The target, a STAS/SEC14 domain-containing protein from Myxococcota: MTRHSGGPDPNQQVCFALVEAVDTSQRPLVRITLEPTPTLESFDQIFAEVELELARRESICVLADAEQTTRIDLAHVKRFAEFGETNHKMLEAYVRALAFVVPSAMVRGALKVAFQLKPPPHPFSVCKTRDEAEAYLQPFISILA

The starting design, a minibinder of 84 residues: MRERLRELARRLLAEADNVSPEFLEEIFEVIEEVYEDPEDIAELQREGLEYMANPDSDPEALRERGVAHARKILRKLDEDEAEQ

Backbone model:
């Protein structure tokens, strides 16, 4: 196993648009964009990035944008619940609010099952539109700004 | 809205072995339009979520889950009418 040298990865430009699911450029707002049919691997990559953000120990609000998402399996629901269980204390300490953008009723149904099993330790809203989700988060963001 | 949900449930019963994601999406959405109680909504959507969770399962099992989903919806609608 070789030590990372810190040099630029020549493939970063080619893969740039394909891997950027977690956008932290607008802190304290963190935006997560879900694909139409996420894989468990893409979920785990997102969760790892959120864990890195939580490790900063600074309060955030999260917008989880599933506008394009048409399918979430029970395996995804279980993995999301496991993430919430593993990171319960960090989420409670540093996530002020979470809003989902979920126009799909099936995806909303899956999220509701996950939240019945493991309620988030912070305020949250499952919204049909991005405007609703942003309106929900705005008071929380304003307090942090 | 109840009549629309009943028609969707009858179609699901007839076509349980050939259900598209778009069709399930419509059923889930109409359930949310007909019912307000979160427990009623979750109960009526449960079989559809299990259908989605295991798309590679045995075709007879998928059909049985679809039929069970449709019958649960129709039963709930019938119960609602009896209480009015």
């Amino acid at each position: 196993m070789t030590r990372h040298s810190g040099g630029p990865d020549p493939n970063q430009q080619v893969c740039f648009a394909l891997v950027e699911a977690v956008d932290t450029s607008q802190r304290p707002l963190v935006r997560i964009t879900l694909e139409p049919t996420p894989t468990l691997e893409s979920f785990d990559q997102i969760f790892a990035e959120v864990e890195l953000e939580l490790a900063r120990r600074e309060s955030i609000c999260v917008l989880a944008d599933a506008e394009q998402t048409t399918r979430i399996d029970l395996a995804h629901v279980k993995r999301f619940a496991e993430f919430g269980e593993t990171n319960h204390k960090m989420l409670e300490a540093y996530v002020r609010a979470l809003a989902f953008v979920v126009p799909s009723a099936m995806v909303r149904g899956a999220l509701k099952v996950a939240f019945q099993l493991k309620p988030p330790p912070h305020p949250f809203s499952v919204c049909k539109t991005r405007d609703e989700a942003e309106a929900y988060l705005q008071p929380f963001i304003s307090i942090l700004a | 809205m109840r009549e629309r949900l009943r028609e969707l449930a009858r179609r699901l019963l007839a076509e349980a072995d050939n259900v598209s994601p778009e069709f399930l999406e419509e059923i889930f959405e109409v359930i949310e339009e007909v019912y307000e109680d979160p427990e009623d909504i979750a109960e009526l959507q449960r079989e559809g979520l299990e259908y989605m969770a295991n798309p590679d399962s045995d075709p007879e099992a998928l059909r049985e889950r679809g039929v069970a989903h449709a019958r649960k919806i129709l039963r709930k609608l019938d119960e609602d009418e009896a209480e009015q």

The site on the target comprised the helical residues L74, V77, A105, M106, R108, G109, A110, K112, V113 and Q116, with the loop residues R71, I72, P103 and S104. The binder faced it mainly with its second and third helices.

All effects on binding were estimated from modeled structures, and none was tested experimentally. Each mutant was made from, and compared with, the parent sequence, meaning the best design up to that point. All substitutions were in the binder.

## Mutant 1: E25F

E25F gave a predicted loss of affinity. E25, in helix 2, had hydrogen-bonded to the target's S104 and to the backbone of A105 and M106. A phenyl ring cannot make such bonds, which may explain the loss, although the mutant could not be placed reliably on the target. The parent sequence was kept.

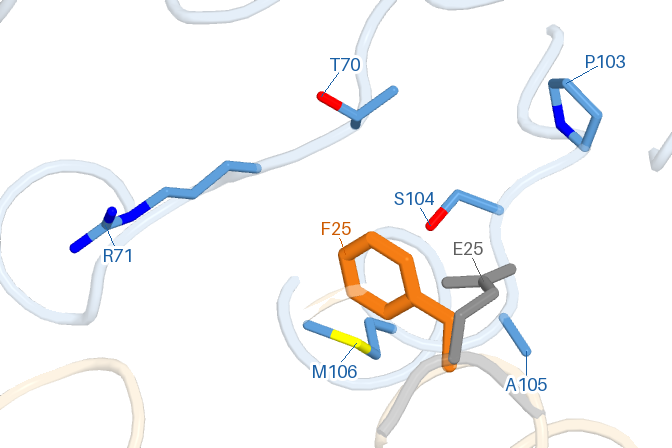
E25F laid onto the parent's pose near target S104, A105 and M106, with the old side chain gray, the new one orange and target residues blue. In every panel, a dashed line is a polar contact in that particular model; a bond that most other predictions lack is treated as absent in the text.

## Mutant 2: M52Q

Predicted affinity rose with M52Q. In helix 3, M52 had simply rested against the target's M106. Glutamine kept that contact and added hydrogen bonds, from its own backbone to target R71 and to the backbone of target I72. A polar amide probably suited this loop edge better than methionine. M52Q was carried forward.

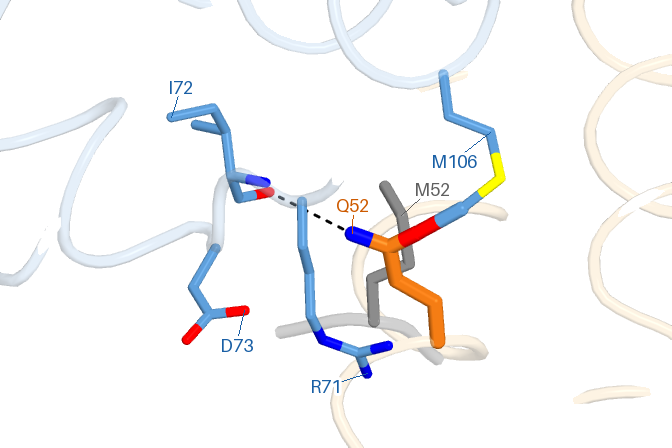
M52Q with target R71, I72 and M106.

## Mutant 3: E25I

E25I caused a large predicted loss and was dropped. Isoleucine has no polar group to replace the glutamate's hydrogen bonds around target S104, A105 and M106. This was a plausible cause, but the mutant's position on the target was too uncertain to read new contacts.

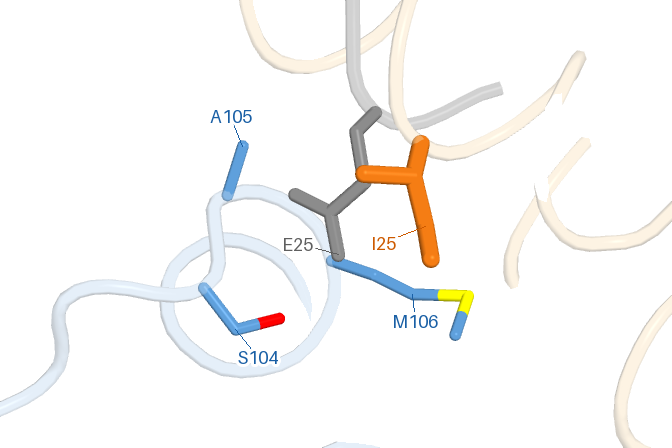
E25I beside target S104, A105 and M106.

## Mutant 4: Q45S

Q45S produced a large predicted gain. Old and new side chains both lay against the target's G109. Glycine leaves a flat patch on a helix, and the smaller serine may have let binder helix 3 settle better against it. Elsewhere, the binder's I41 reached target K112 and its E29 reached A105, while its L49 left V113. This mutant became the parent sequence.

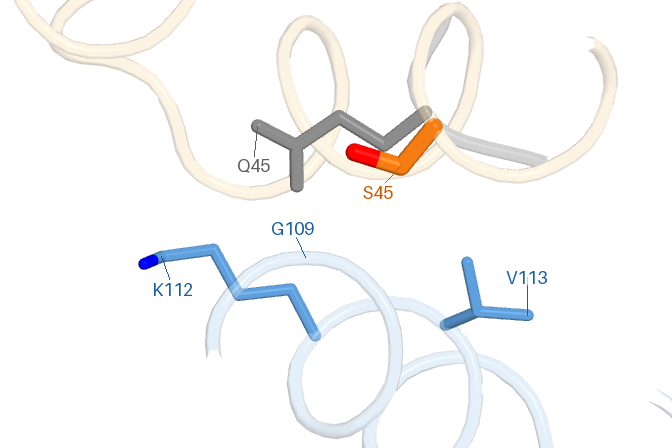
Q45S with target G109, K112 and V113.

## Mutant 5: S57G

With S57G, predicted affinity rose. Neither serine nor glycine at this loop position made lasting contact with the target, so the contacts did not explain the gain. Glycine allows backbone angles that other residues disfavor, which might have eased the loop. S57G was retained.

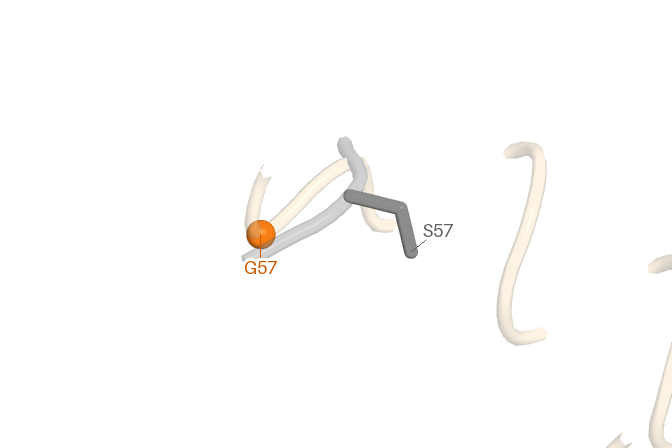
S57G, with no target residue near enough to be drawn.

## Mutant 6: Q52E

Predicted affinity fell with Q52E. Like glutamine, glutamate touched the target's M106 and bonded to R71 through its own backbone, though the binder's L49 lost contact with M106. Q52 no longer bonded to target I72 in this parent, so that bond could not account for the difference. A neutral amide may simply have been easier to shield from water than a charge. Q52 stayed.

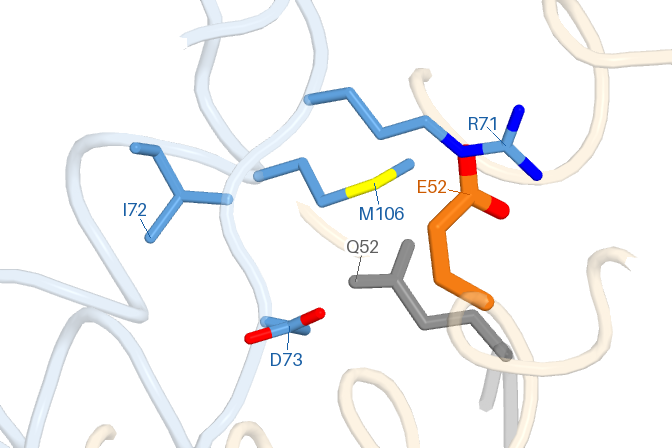
Q52E near target R71, I72 and M106.

## Mutant 7: E50M

E50M led to a predicted loss and was not kept. Glutamate and methionine at this helix 3 position each touched the target's L74. A more hydrophobic side chain might seem a better partner for leucine, but it found no new contact, and the cause of the loss was unclear.

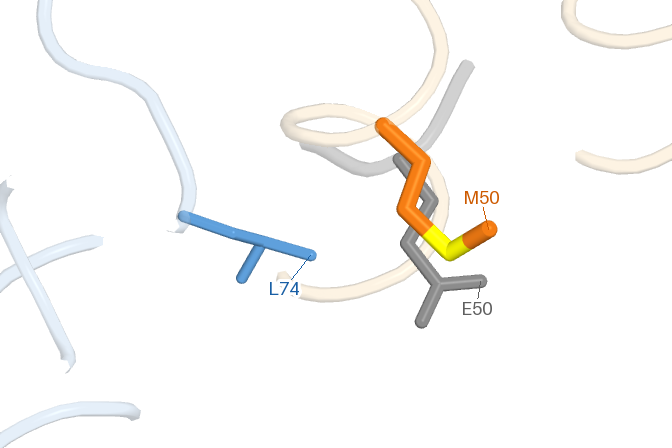
E50M next to target L74.

## Mutant 8: L49I

L49I lowered predicted affinity. The leucine had sat among the target's L74, M106 and A110. Isoleucine kept L74 and A110 but exchanged M106 for the polar D73. Branching nearer the backbone probably fitted this hydrophobic patch less well, and the parent sequence kept its leucine.

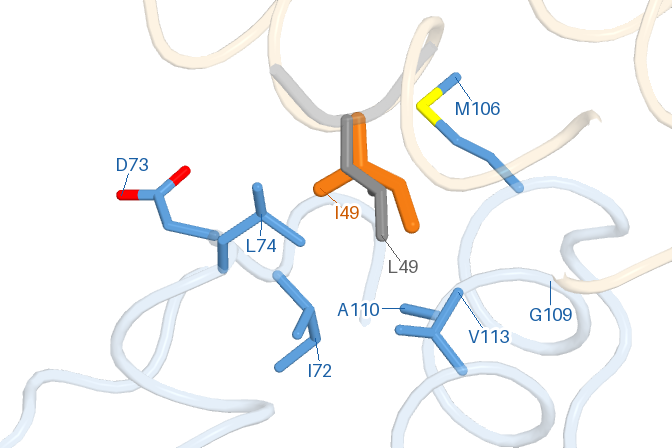
L49I among target D73, L74, M106 and A110.

## Mutant 9: F28L

A large predicted loss followed F28L. From helix 2, the phenylalanine had covered the target's A105 and M106, whereas the mutant had no dependable modeled position on the target. Leucine is also hydrophobic, so the ring's size and flat shape probably mattered. F28 remained.

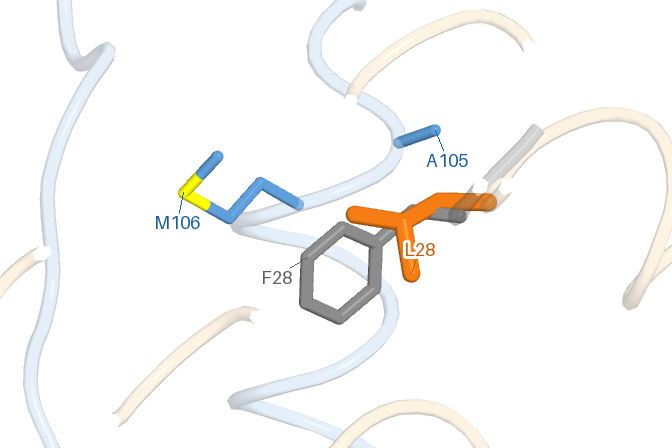
F28L with target A105 and M106.

## Mutant 10: E32D

Shortening the side chain with E32D gave a predicted loss. E32, in helix 2, had formed salt bridges with the target's R108 and K112 and also lain along R108. Aspartate preserved the salt bridges but not that packing, suggesting that length mattered as well as charge. A new hydrogen bond from binder R46 to target Q116 did not compensate, and E32 was kept.

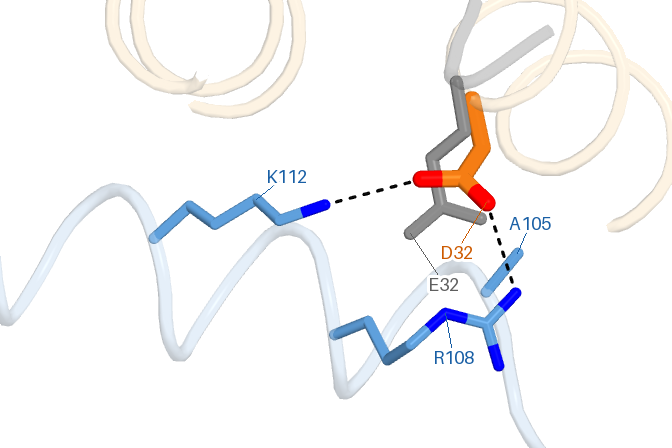
E32D facing target R108 and K112.

## Mutant 11: E39A and I41V

Together, E39A and I41V yielded a predicted gain. Both lay in helix 3. Position 39 only grazed the target's Q116 before and after, and valine at 41 met target K112 as isoleucine had. Binder E29 lost its contact with target A105. These contacts offered no clear explanation, and neither substitution was tried alone, so neither could be credited. Both entered the parent sequence.

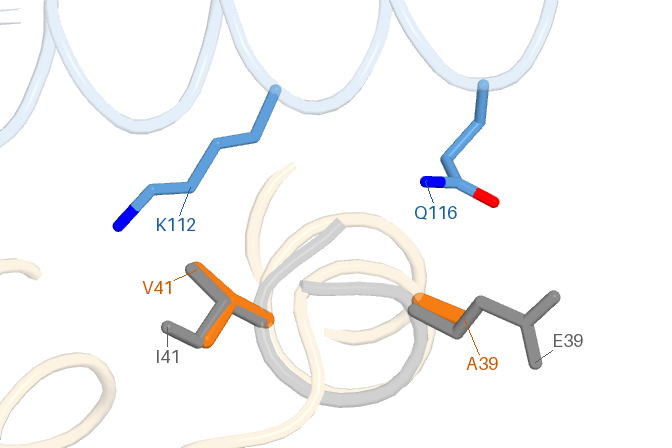
E39A and I41V near target K112 and Q116.

## Mutant 12: E25I

Tried again in the updated parent, E25I made predicted affinity fall sharply. The glutamate's hydrogen bonds to target S104 and the backbone of A105 and M106 disappeared, and isoleucine merely brushed M106. Backbone NH groups at the start of a helix lack partners within it, and a carboxylate probably served them as isoleucine could not. The mutant was discarded.

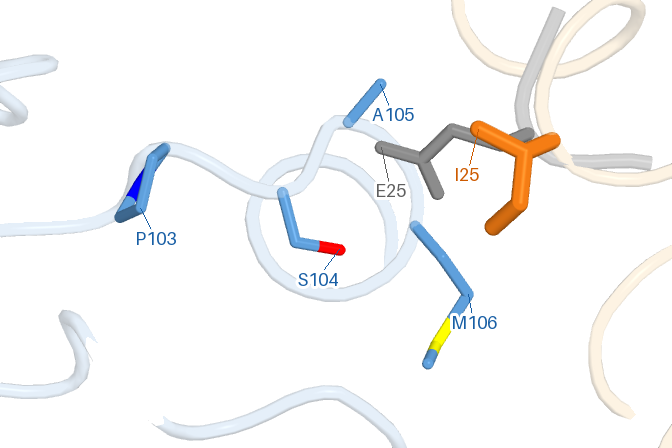
E25I near target P103, S104, A105 and M106.

## Mutant 13: R46K

R46K left predicted affinity essentially unchanged. Arginine and lysine in helix 3 both leaned on the target's L74 and V113, presumably through their similar hydrocarbon stems. The guanidinium group therefore seemed dispensable, but with no gain the parent sequence kept R46.

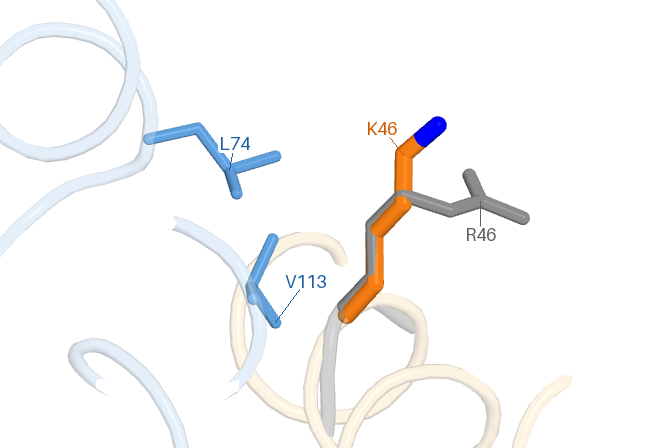
R46K with target L74 and V113.

## Mutant 14: A42E

Predicted affinity fell steeply with A42E. The helix 3 alanine had nestled against the target's K112, V113 and Q116. Glutamate still touched V113 and Q116, but lost contact with K112 instead of forming a salt bridge with it. The space was probably too tight for a larger, charged side chain, and A42 stayed.

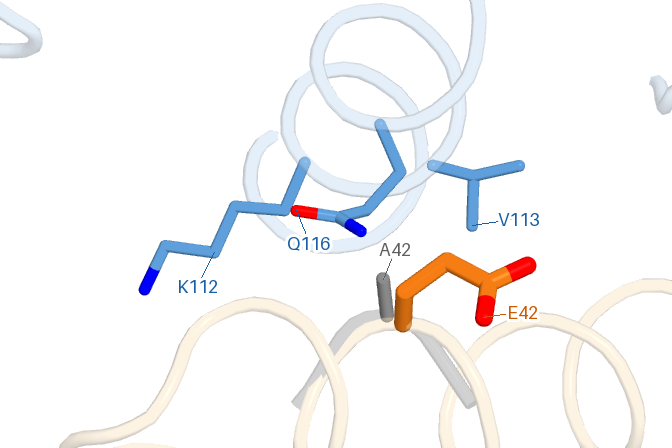
A42E against target K112, V113 and Q116.

## Mutant 15: E25R

The result of E25R was a predicted loss. Where glutamate had bonded to target S104 and the backbone of A105 and M106, arginine held no stable contact. Its side chain donates hydrogen bonds rather than accepting them, so, like phenylalanine and isoleucine, it presumably could not satisfy the start of this helix. E25 was retained.

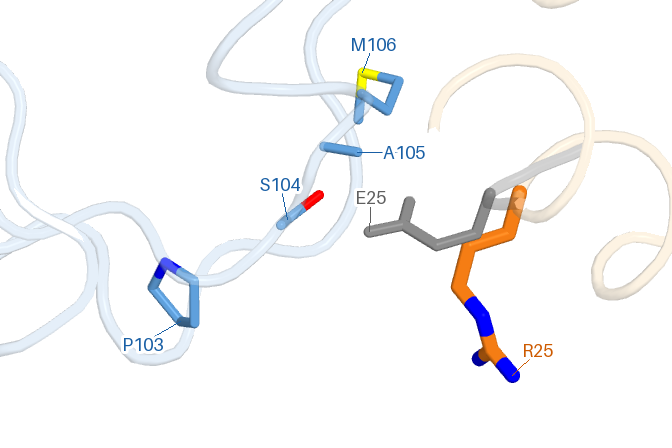
E25R beside target S104, A105 and M106.

## Mutant 16: E32H

E32H reduced predicted affinity and was set aside. Histidine still lay against the target's R108 but lost the salt bridges to R108 and K112. The binder's E29 formed new ones with target R108 and K128, without making up the difference. Aspartate had kept the charge and histidine the packing, so the position appeared to need both.

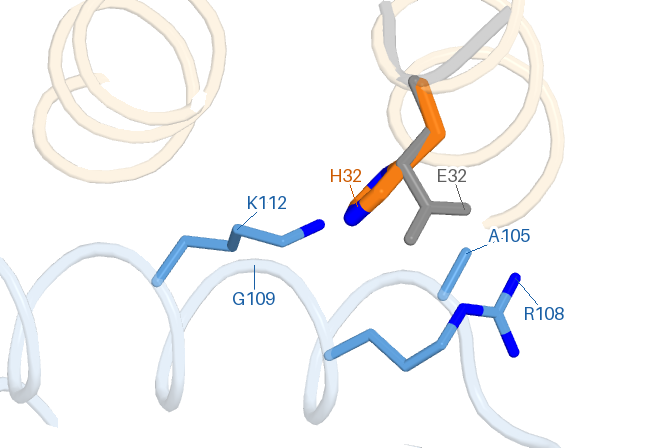
E32H with target R108 and K112.

## Mutant 17: E50F

E50F brought a predicted loss. The ring touched the target's L74, as glutamate had, while the binder's L49 lost contact with target M106. As with methionine, extra hydrophobicity won no new partner, perhaps because this position was partly exposed to water. The parent sequence stood.

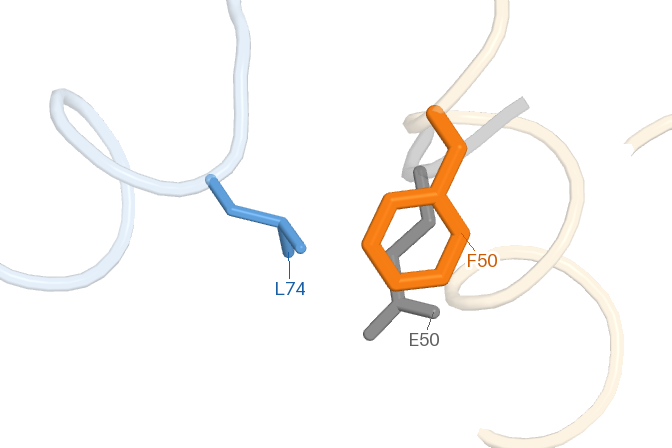
E50F next to target L74.

## The best design

Mutant 11, carrying E39A, I41V, Q45S, M52Q and S57G, was the best overall, with a large predicted gain over the start and a confidently modeled interface.

Its sequence: MRERLRELARRLLAEADNVSPEFLEEIFEVIEEVYEDPADVAELSREGLEYQANPDGDPEALRERGVAHARKILRKLDEDEAEQ

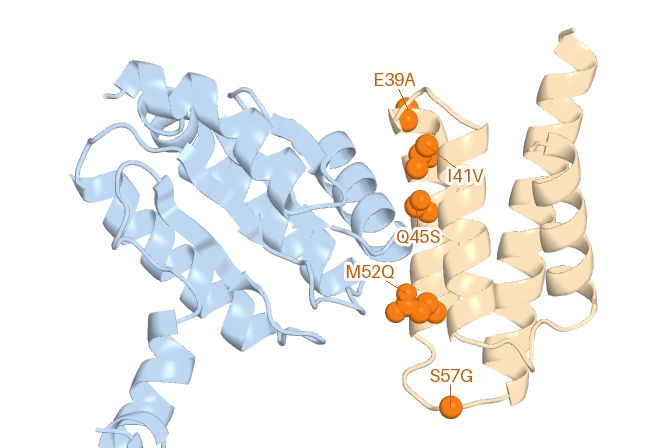
The final complex, with the target pale blue, the binder pale orange and side chains that differ from the start as orange spheres.

## What the predictions favored

On binder helix 2, the predictions favored a hydrogen-bond acceptor, E25, at the target's S104, A105 and M106, and an aromatic ring, F28, over A105 and M106. They also favored the long acidic side chain of E32 against target R108 and K112.

On helix 3, they favored small residues where the target came close: A42 at K112, V113 and Q116, and S45 over G109. L49 suited the target's hydrophobic patch of L74, M106 and A110, and neutral, polar Q52 suited the loop at R71. Position 46 accepted arginine or lysine. G57 and the pair A39 and V41 were favored for reasons the contacts left open.

The changes to avoid, by these predictions, were hydrophobic or basic residues at 25, leucine at 28, a shorter or uncharged side chain at 32, glutamate at 42 or 52, isoleucine at 49, and large hydrophobic residues in place of E50.